# Reshaping a nanobody's interface with ribosomal protein bS16

The target is the bacterial small ribosomal subunit protein bS16.

Target sequence: MATKIRLARAGAKKKPFYQIIVADVRSRRDGRFIENVGTYDPNQNPAAVKFEEAKTLEWLGKGAQPTDTVKQILKKAGIWEKFVAKSV

Starting nanobody, numbered sequentially along its chain: QWQLVESGGGLVQAGGSLRLSCTASGFTVSSVDVGWYRQTAGNEREWVAFIYSDGYINYADSVKGRFTISRDNAKNTVYLQMNSLKPEDTAVYYCAAVRTSYLPRLKVRPYWGQGTPVTVSS

The two are predicted to dock like this:
Amino acid sequence: MATKIRLARAGAKKKPFYQIIVADVRSRRDGRFIENVGTYDPNQNPAAVKFEEAKTLEWLGKGAQPTDTVKQILKKAGIWEKFVAKSV
Amino acid sequence: QWQLVESGGGLVQAGGSLRLSCTASGFTVSSVDVGWYRQTAGNEREWVAFIYSDGYINYADSVKGRFTISRDNAKNTVYLQMNSLKPEDTAVYYCAAVRTSYLPRLKVRPYWGQGTPVTVSS
């Protein structure tokens, strides 16, 4: 099953807040997803990121494709660097 | 052909310092992301420090304040300055180069050096 990791908006109008979710690439964007692996709050300074690290690394290892935005968040959170350690 | 060569490892007393070098050939270190990793026998590689091509730097919590990563583009080399070394820092240290962008369907495929051993004695 081909999966992606993307942001799903959950915040108020003009105060965006995001869930970080794993979804099937074929799924509609209307809220169906497999698992929540974290949150991203761009309203904080610095922006607040919380990942469930073990789950996130597991999905990355299974080949889940982060969107460009999620990839940048993973890099800033230090999770991308840990995923590189497991890659060949 | 791409090559990474680590050097500068050795034996050092606790509290001492070492500087590791990772010299690239076949590509420019400023065009990629470069990281330092370490591994002890029977364990997974552990992330240590990372410098992105745009200059952003990140460290593992266990080395923050003691280690410094830097890049010298003229020598095509990335350094890891290791200060206040502890016996727990004993490991083989590897550098890795990672492309800064790829198509969404491509897997991350780092290019790894062969490693340089560091031993910190008490």

All structures and binding effects here are computed predictions that would need confirming by experiment.

## CDR2 and CDR3 side chains

Step 1 gives the binder arginine in place of Tyr52, leucine in place of Tyr56 and serine in place of Pro104. In CDR2, Tyr52 rests against target Lys75 and Glu81 and hydrogen-bonds to the latter, while Tyr56 grazes target Lys76. Pro104, in CDR3, brushes target Gln65. The variant shows greatly reduced predicted binding. It has no reliable pose, so the cause is uncertain, but Tyr52 had the most contact to lose.

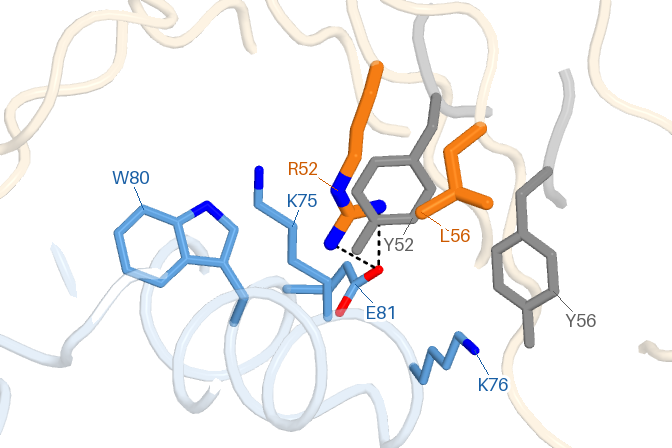
Arginine in place of Tyr52 and leucine in place of Tyr56, with old side chains gray, new ones orange, and target Lys75, Lys76, Trp80 and Glu81 blue. The close-ups each come from a single predicted structure, whose polar contacts are dashed; the description keeps to bonds found in a majority of the models.

Step 2 puts glutamine in place of Arg105, which skims target Gln65, and leucine in place of Pro110, which sits against target Val84 and Ser87. Upon these CDR3 mutations, the complex is predicted to form far less readily. No dependable arrangement emerges. Leucine may be too bulky for position 110, although the glutamine could also be responsible.

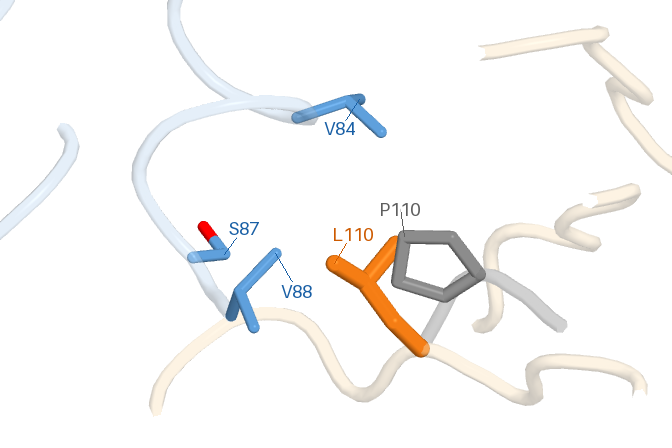
Leucine in place of Pro110, beside target Val84, Ser87 and Val88.

Step 3 alters CDR3 with glycine in place of both Pro104 and Arg105, which lightly touch target Gln65, and arginine in place of Lys107, which has no lasting contact. The modelled grip stays about as it was, and the starting design remains the current lead. Gly104 and Arg107 hold no steady contact, Gly105 grazes target Gly63 and Gln65, and binder Leu106 settles against both. The replaced side chains apparently contribute little in this design.

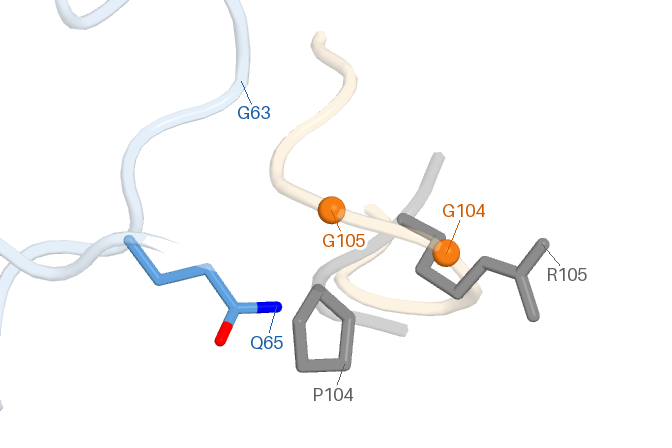
Glycine in place of Pro104 and Arg105 near target Gly63 and Gln65, with the old binder overlaid on the new pose.

Step 4 tries lysine in place of Tyr52, the partner of target Lys75 and Glu81, and methionine in place of Leu106, which only just reaches target Gln65. This variant shows much weaker computed binding. Its placement is unresolved, but both positive replacements for Tyr52 now appear in poor variants. Perhaps a charge aimed at target Glu81 cannot replace an aromatic ring, especially with target Lys75 nearby to repel it.

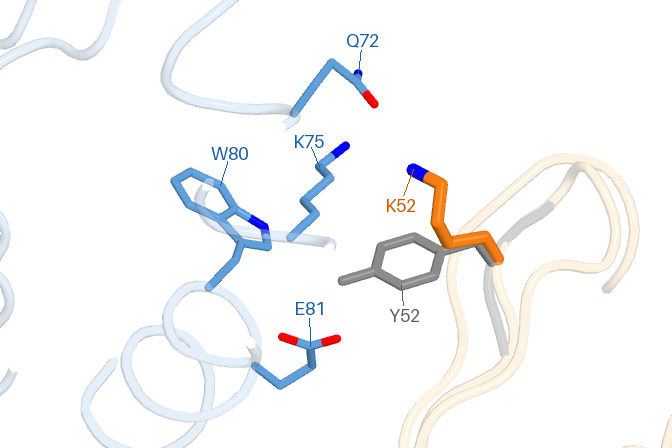
Lysine in place of Tyr52, overlaid on the earlier pose near target Gln72, Lys75, Trp80 and Glu81.

Step 5 introduces lysine in place of Phe50, alanine in place of Tyr56 and serine in place of Pro104. Phe50, in CDR2, lies against target Glu81, while the other two skim target Lys76 and Gln65, respectively. The complex is expected to form far less readily. There is no trustworthy pose to inspect, though losing the packing of the Phe50 ring is a plausible cause.

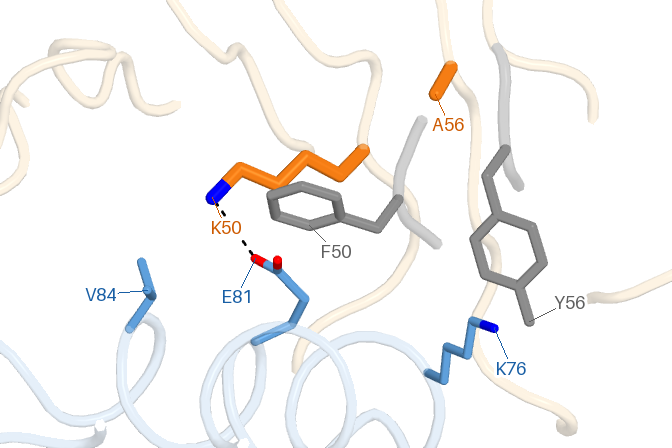
Lysine in place of Phe50 and alanine in place of Tyr56, with target Lys76, Glu81 and Val84.

Step 6 changes the binder only by aspartate in place of Pro104, at the fringe of target Gln65. Its predicted grip is essentially unchanged, and the mutation is not kept. Asp104 finds no steady partner, which suggests that its charge has nothing to act on.

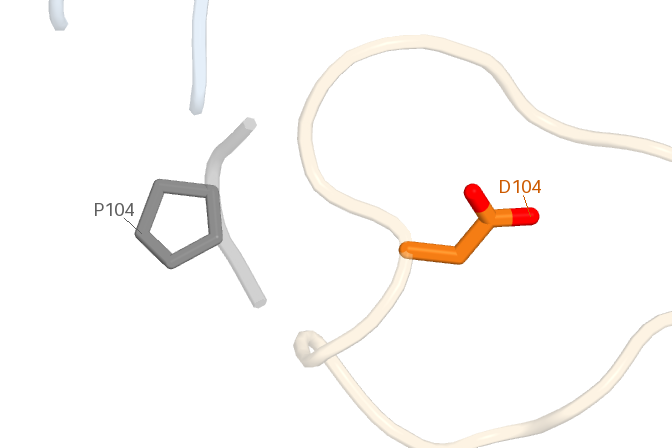
Aspartate in place of Pro104, with the old binder overlaid on the new pose and no target residue near enough to draw.

Step 7 puts alanine in place of the same Pro104, beside target Gln65. The alanine variant shows about the same predicted binding, so the current lead stands. Alanine brushes Gln65 as proline does. The rigid proline ring seems dispensable, which points suspicion in steps 1 and 5 toward the CDR2 mutations.

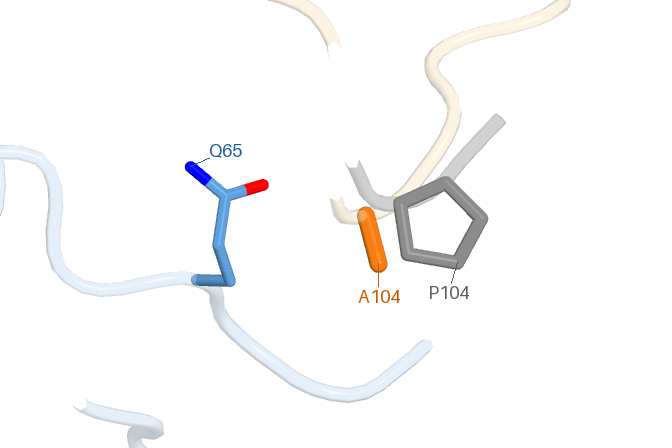
Alanine in place of Pro104, next to target Gln65.

Step 8 places glutamine at three positions, in place of Asp33, Asn58 and Arg105. Asp33, in CDR1, has no stable contact; Asn58, in CDR2, lightly meets target Lys75, Lys76, Gly78 and Glu81; and Arg105 skims target Gln65. With these mutations, the modelled complex forms far less readily. No convincing pose remains, and the faint original contacts do not explain so large a loss.

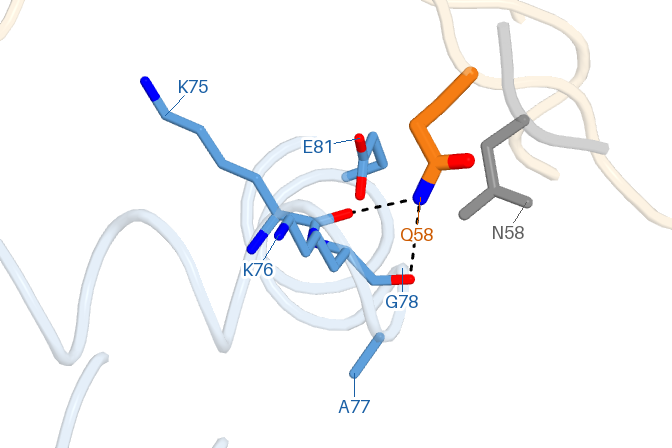
Glutamine in place of Asn58, near target Lys75, Lys76, Gly78 and Glu81.

## Around target Trp80, Val84 and Gly63

Step 9 alters CDR3 with leucine in place of Val108, which leans on target Trp80 and Phe83, and threonine in place of Pro110, which lies against target Val84 and Ser87. The predicted grip tightens, and this variant becomes the current lead.

Leu108 keeps both aromatic partners and also reaches target Val84, while Thr110 touches Val84 and hydrogen-bonds to its backbone. Elsewhere, binder Phe50 meets target Val84, the backbone of binder Tyr102 bonds to target Gln65, and binder Arg105 settles on target Gly63, although binder Tyr52 stops packing against target Glu81. Fuller coverage of the hydrophobic patch and a hydroxyl that can bond to backbone probably help, but the two mutations cannot be credited separately.

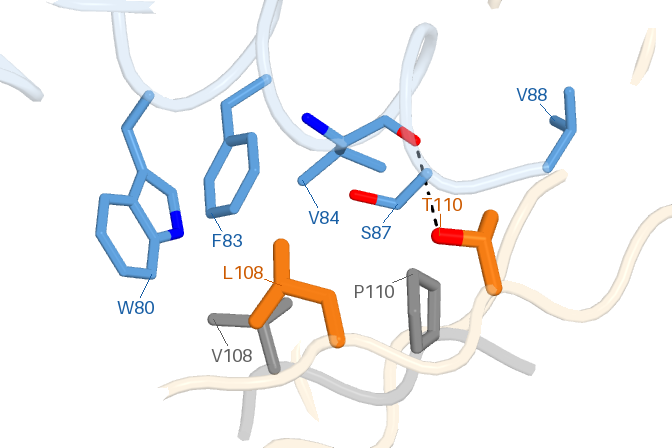
Leucine in place of Val108 and threonine in place of Pro110, with target Trp80, Phe83, Val84 and Ser87.

Step 10 puts threonine in place of Asn58 and glycine in place of Arg105. In the current lead, Asn58 hydrogen-bonds to target Glu81 and the backbone of target Lys75, and Arg105 rests on target Gly63. The variant shows sharply reduced predicted binding. It cannot be placed with confidence. Either lost interaction could matter, and a flexible glycine, tolerated in step 3, may cost more now that the loop is more closely engaged.

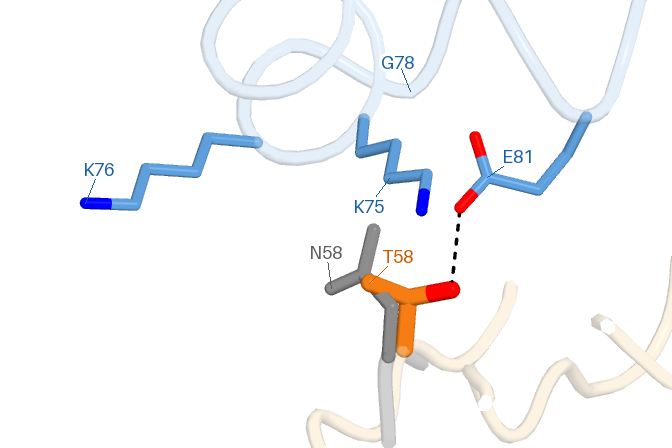
Threonine in place of Asn58, with target Lys75, Lys76, Gly78 and Glu81.

Step 11 tries arginine in place of Leu106, which now shares a backbone hydrogen bond with target Gly63 and nestles among target Gly63, Ala64, Trp80 and Phe83. Upon this mutation, the complex is computed to form far less readily. Arg106 merely grazes target Gly63 and Gln65. Binder Trp47, Tyr102 and Arg105 also lose their respective interactions with target Gly78, Gln65 and Gly63. Leucine likely anchors the loop in a nonpolar site that is ill suited to a long, charged side chain.

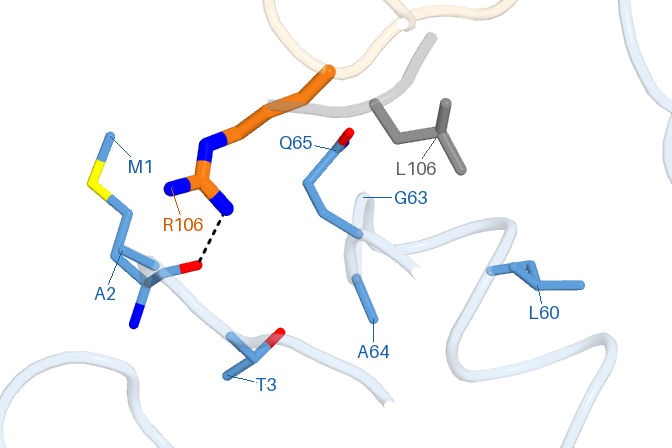
Arginine in place of Leu106, near target Leu60, Gly63, Ala64 and Gln65.

Step 12 alters CDR3 with tryptophan in place of Val98, which contacts target Val84, and methionine in place of Leu106, seated by target Gly63, Ala64, Trp80 and Phe83. The expected grip loosens greatly. No reliable pose results. Tryptophan may crowd Val84, or flexible methionine may fill the site less well than branched leucine.

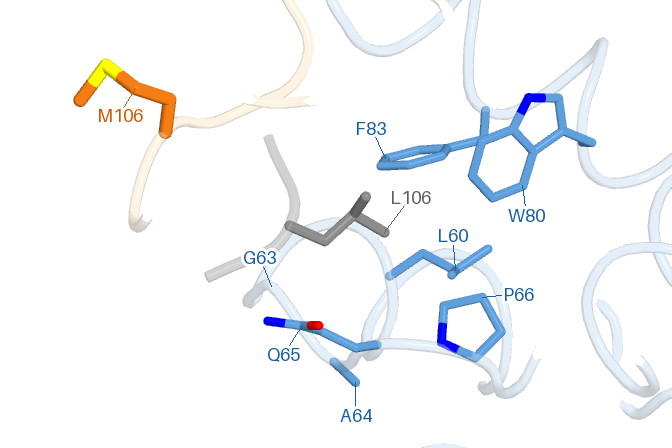
Methionine in place of Leu106, overlaid on the earlier pose among target Gly63, Ala64, Trp80 and Phe83.

## Target Lys75 and Lys76, and the CDR3 contacts

Step 13 puts methionine in place of Tyr56, which makes only glancing contact with target Lys75 and Lys76. The methionine variant shows improved predicted binding and becomes the current lead. Met56 lies against target Lys75, although binder Tyr52 loses a contact with target Trp80. Lysine has a long hydrocarbon stem beneath its charge, and a flexible nonpolar chain may follow that stem better than a stiff ring does.

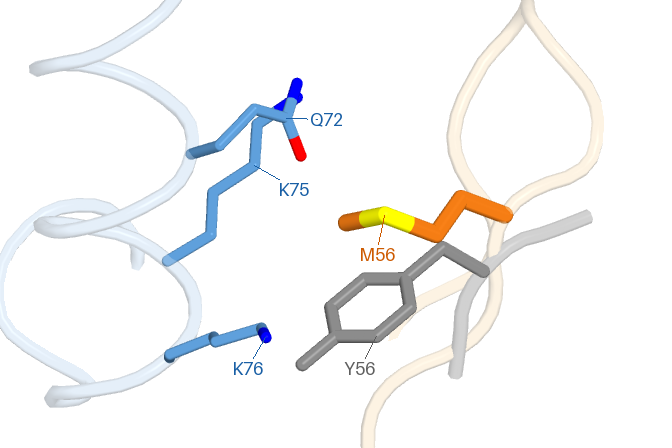
Methionine in place of Tyr56, beside target Gln72, Lys75 and Lys76.

Step 14 introduces leucine in place of Pro104, still brushing target Gln65, and phenylalanine in place of Arg109, which rests on target Val88. The complex is predicted to form less readily. The Leu104 backbone bonds to target Gln65, but Phe109 has no steady partner. Binder Leu106 loses target Ala64, binder Leu108 trades target Trp80 for Ser87, and binder Thr110 loses its bond to target Val84. This disturbance of CDR3 seems to outweigh new contacts from binder Trp47 to target Lys82 and binder Tyr52 to target Trp80.

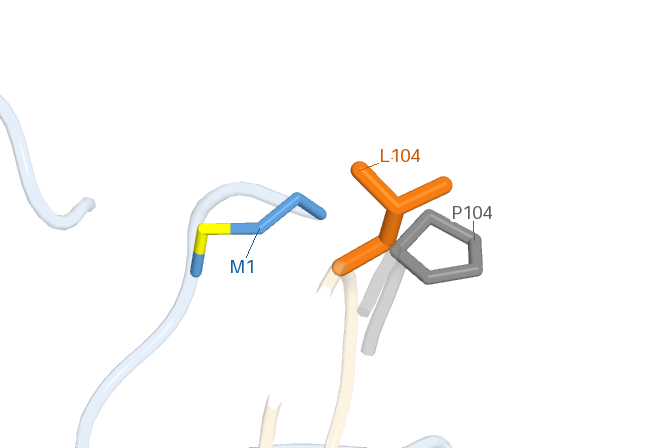
Leucine in place of Pro104, with target Met1.

Step 15 gives the binder serine in place of Asn58, isoleucine in place of Leu108 and valine in place of Thr110. Asn58 and Thr110 hydrogen-bond to the backbones of target Lys75 and Val84, respectively, and Leu108 covers target Trp80, Phe83 and Val84. The modelled grip becomes much looser.

Ser58 has no lasting contact, Ile108 misses target Val84, and Val110 touches target Val84 and Ser87 without a hydrogen bond. The pose shifts: binder Asp33 gains a salt bridge to target Lys75, while binder Tyr102 loses its bonds to target Gln65 and Lys71. Valine resembles threonine in shape, so the missing hydroxyl may matter, though the three mutations cannot be disentangled.

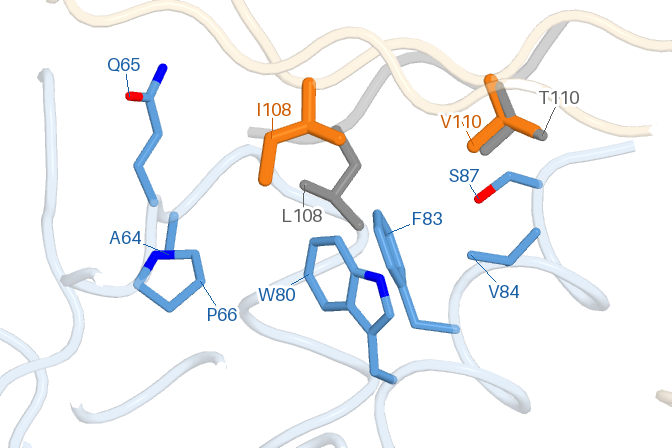
Isoleucine in place of Leu108 and valine in place of Thr110 near target Trp80, Phe83, Val84 and Ser87, with the old binder overlaid on the new pose.

Step 16 puts leucine in place of Ile57, isoleucine in place of Asn58 and lysine in place of Arg99. Only Asn58 steadily engages the target, through the backbone of Lys75. The variant shows improved computed binding and becomes the current lead. Leu57 and Lys99 make no stable contact, but Ile58 and binder Met56 now press against target Lys76, and binder Tyr52 regains target Trp80. Nonpolar packing along the lysine may more than repay the lost hydrogen bond, although the other two mutations could contribute indirectly.

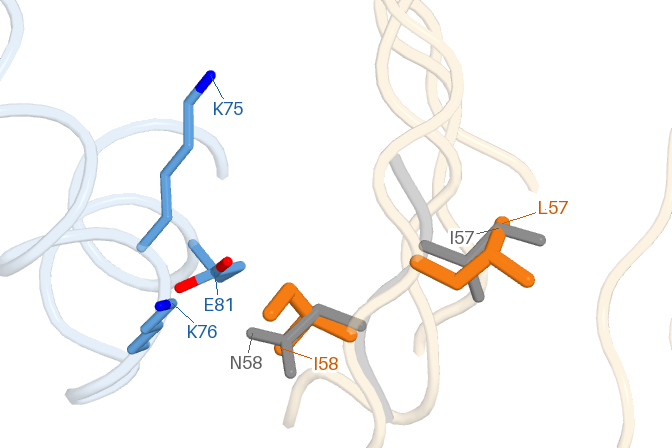
Isoleucine in place of Asn58 and leucine in place of Ile57, near target Lys75, Lys76 and Glu81.

## The whole interface

The best design carries Met56, Leu57, Ile58, Lys99, Leu108 and Thr110, from steps 9, 13 and 16. It has a confidently modelled interface and far better predicted binding than the starting nanobody.

Final sequence: QWQLVESGGGLVQAGGSLRLSCTASGFTVSSVDVGWYRQTAGNEREWVAFIYSDGMLIYADSVKGRFTISRDNAKNTVYLQMNSLKPEDTAVYYCAAVKTSYLPRLKLRTYWGQGTPVTVSS

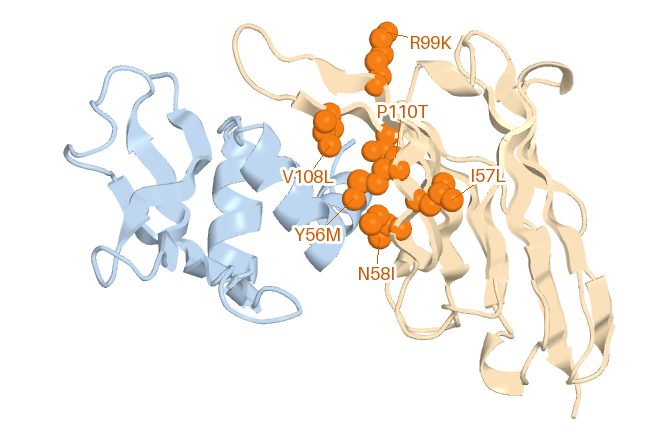
The final complex, with the target pale blue, the binder pale orange and side chains that differ from the start as orange spheres.

The predictions favor aromatic residues around target Glu81 and its helix, supplied by binder Tyr37, Trp47, Phe50, Tyr52 and Trp112. They favor medium-sized aliphatic side chains, Val98, Leu106 and Leu108, over target Trp80, Phe83 and Val84, and nonpolar Met56 and Ile58 along target Lys75 and Lys76. Hydrogen bonds border this packing, from binder Tyr102 to target Gln65 and Lys71, and from the small, hydroxyl-bearing binder Thr110 to the backbones of target Val84 and Ser87. Binder position 104 tolerates alanine or aspartate, at least in the starting design.

The clearest thing to avoid is arginine at binder position 106. On the weaker evidence of combined mutations, the predictions also disfavor positive charges in place of the rings at 50 and 52, bulky groups at 98 and 110, methionine at 106, and removal of the Thr110 hydroxyl.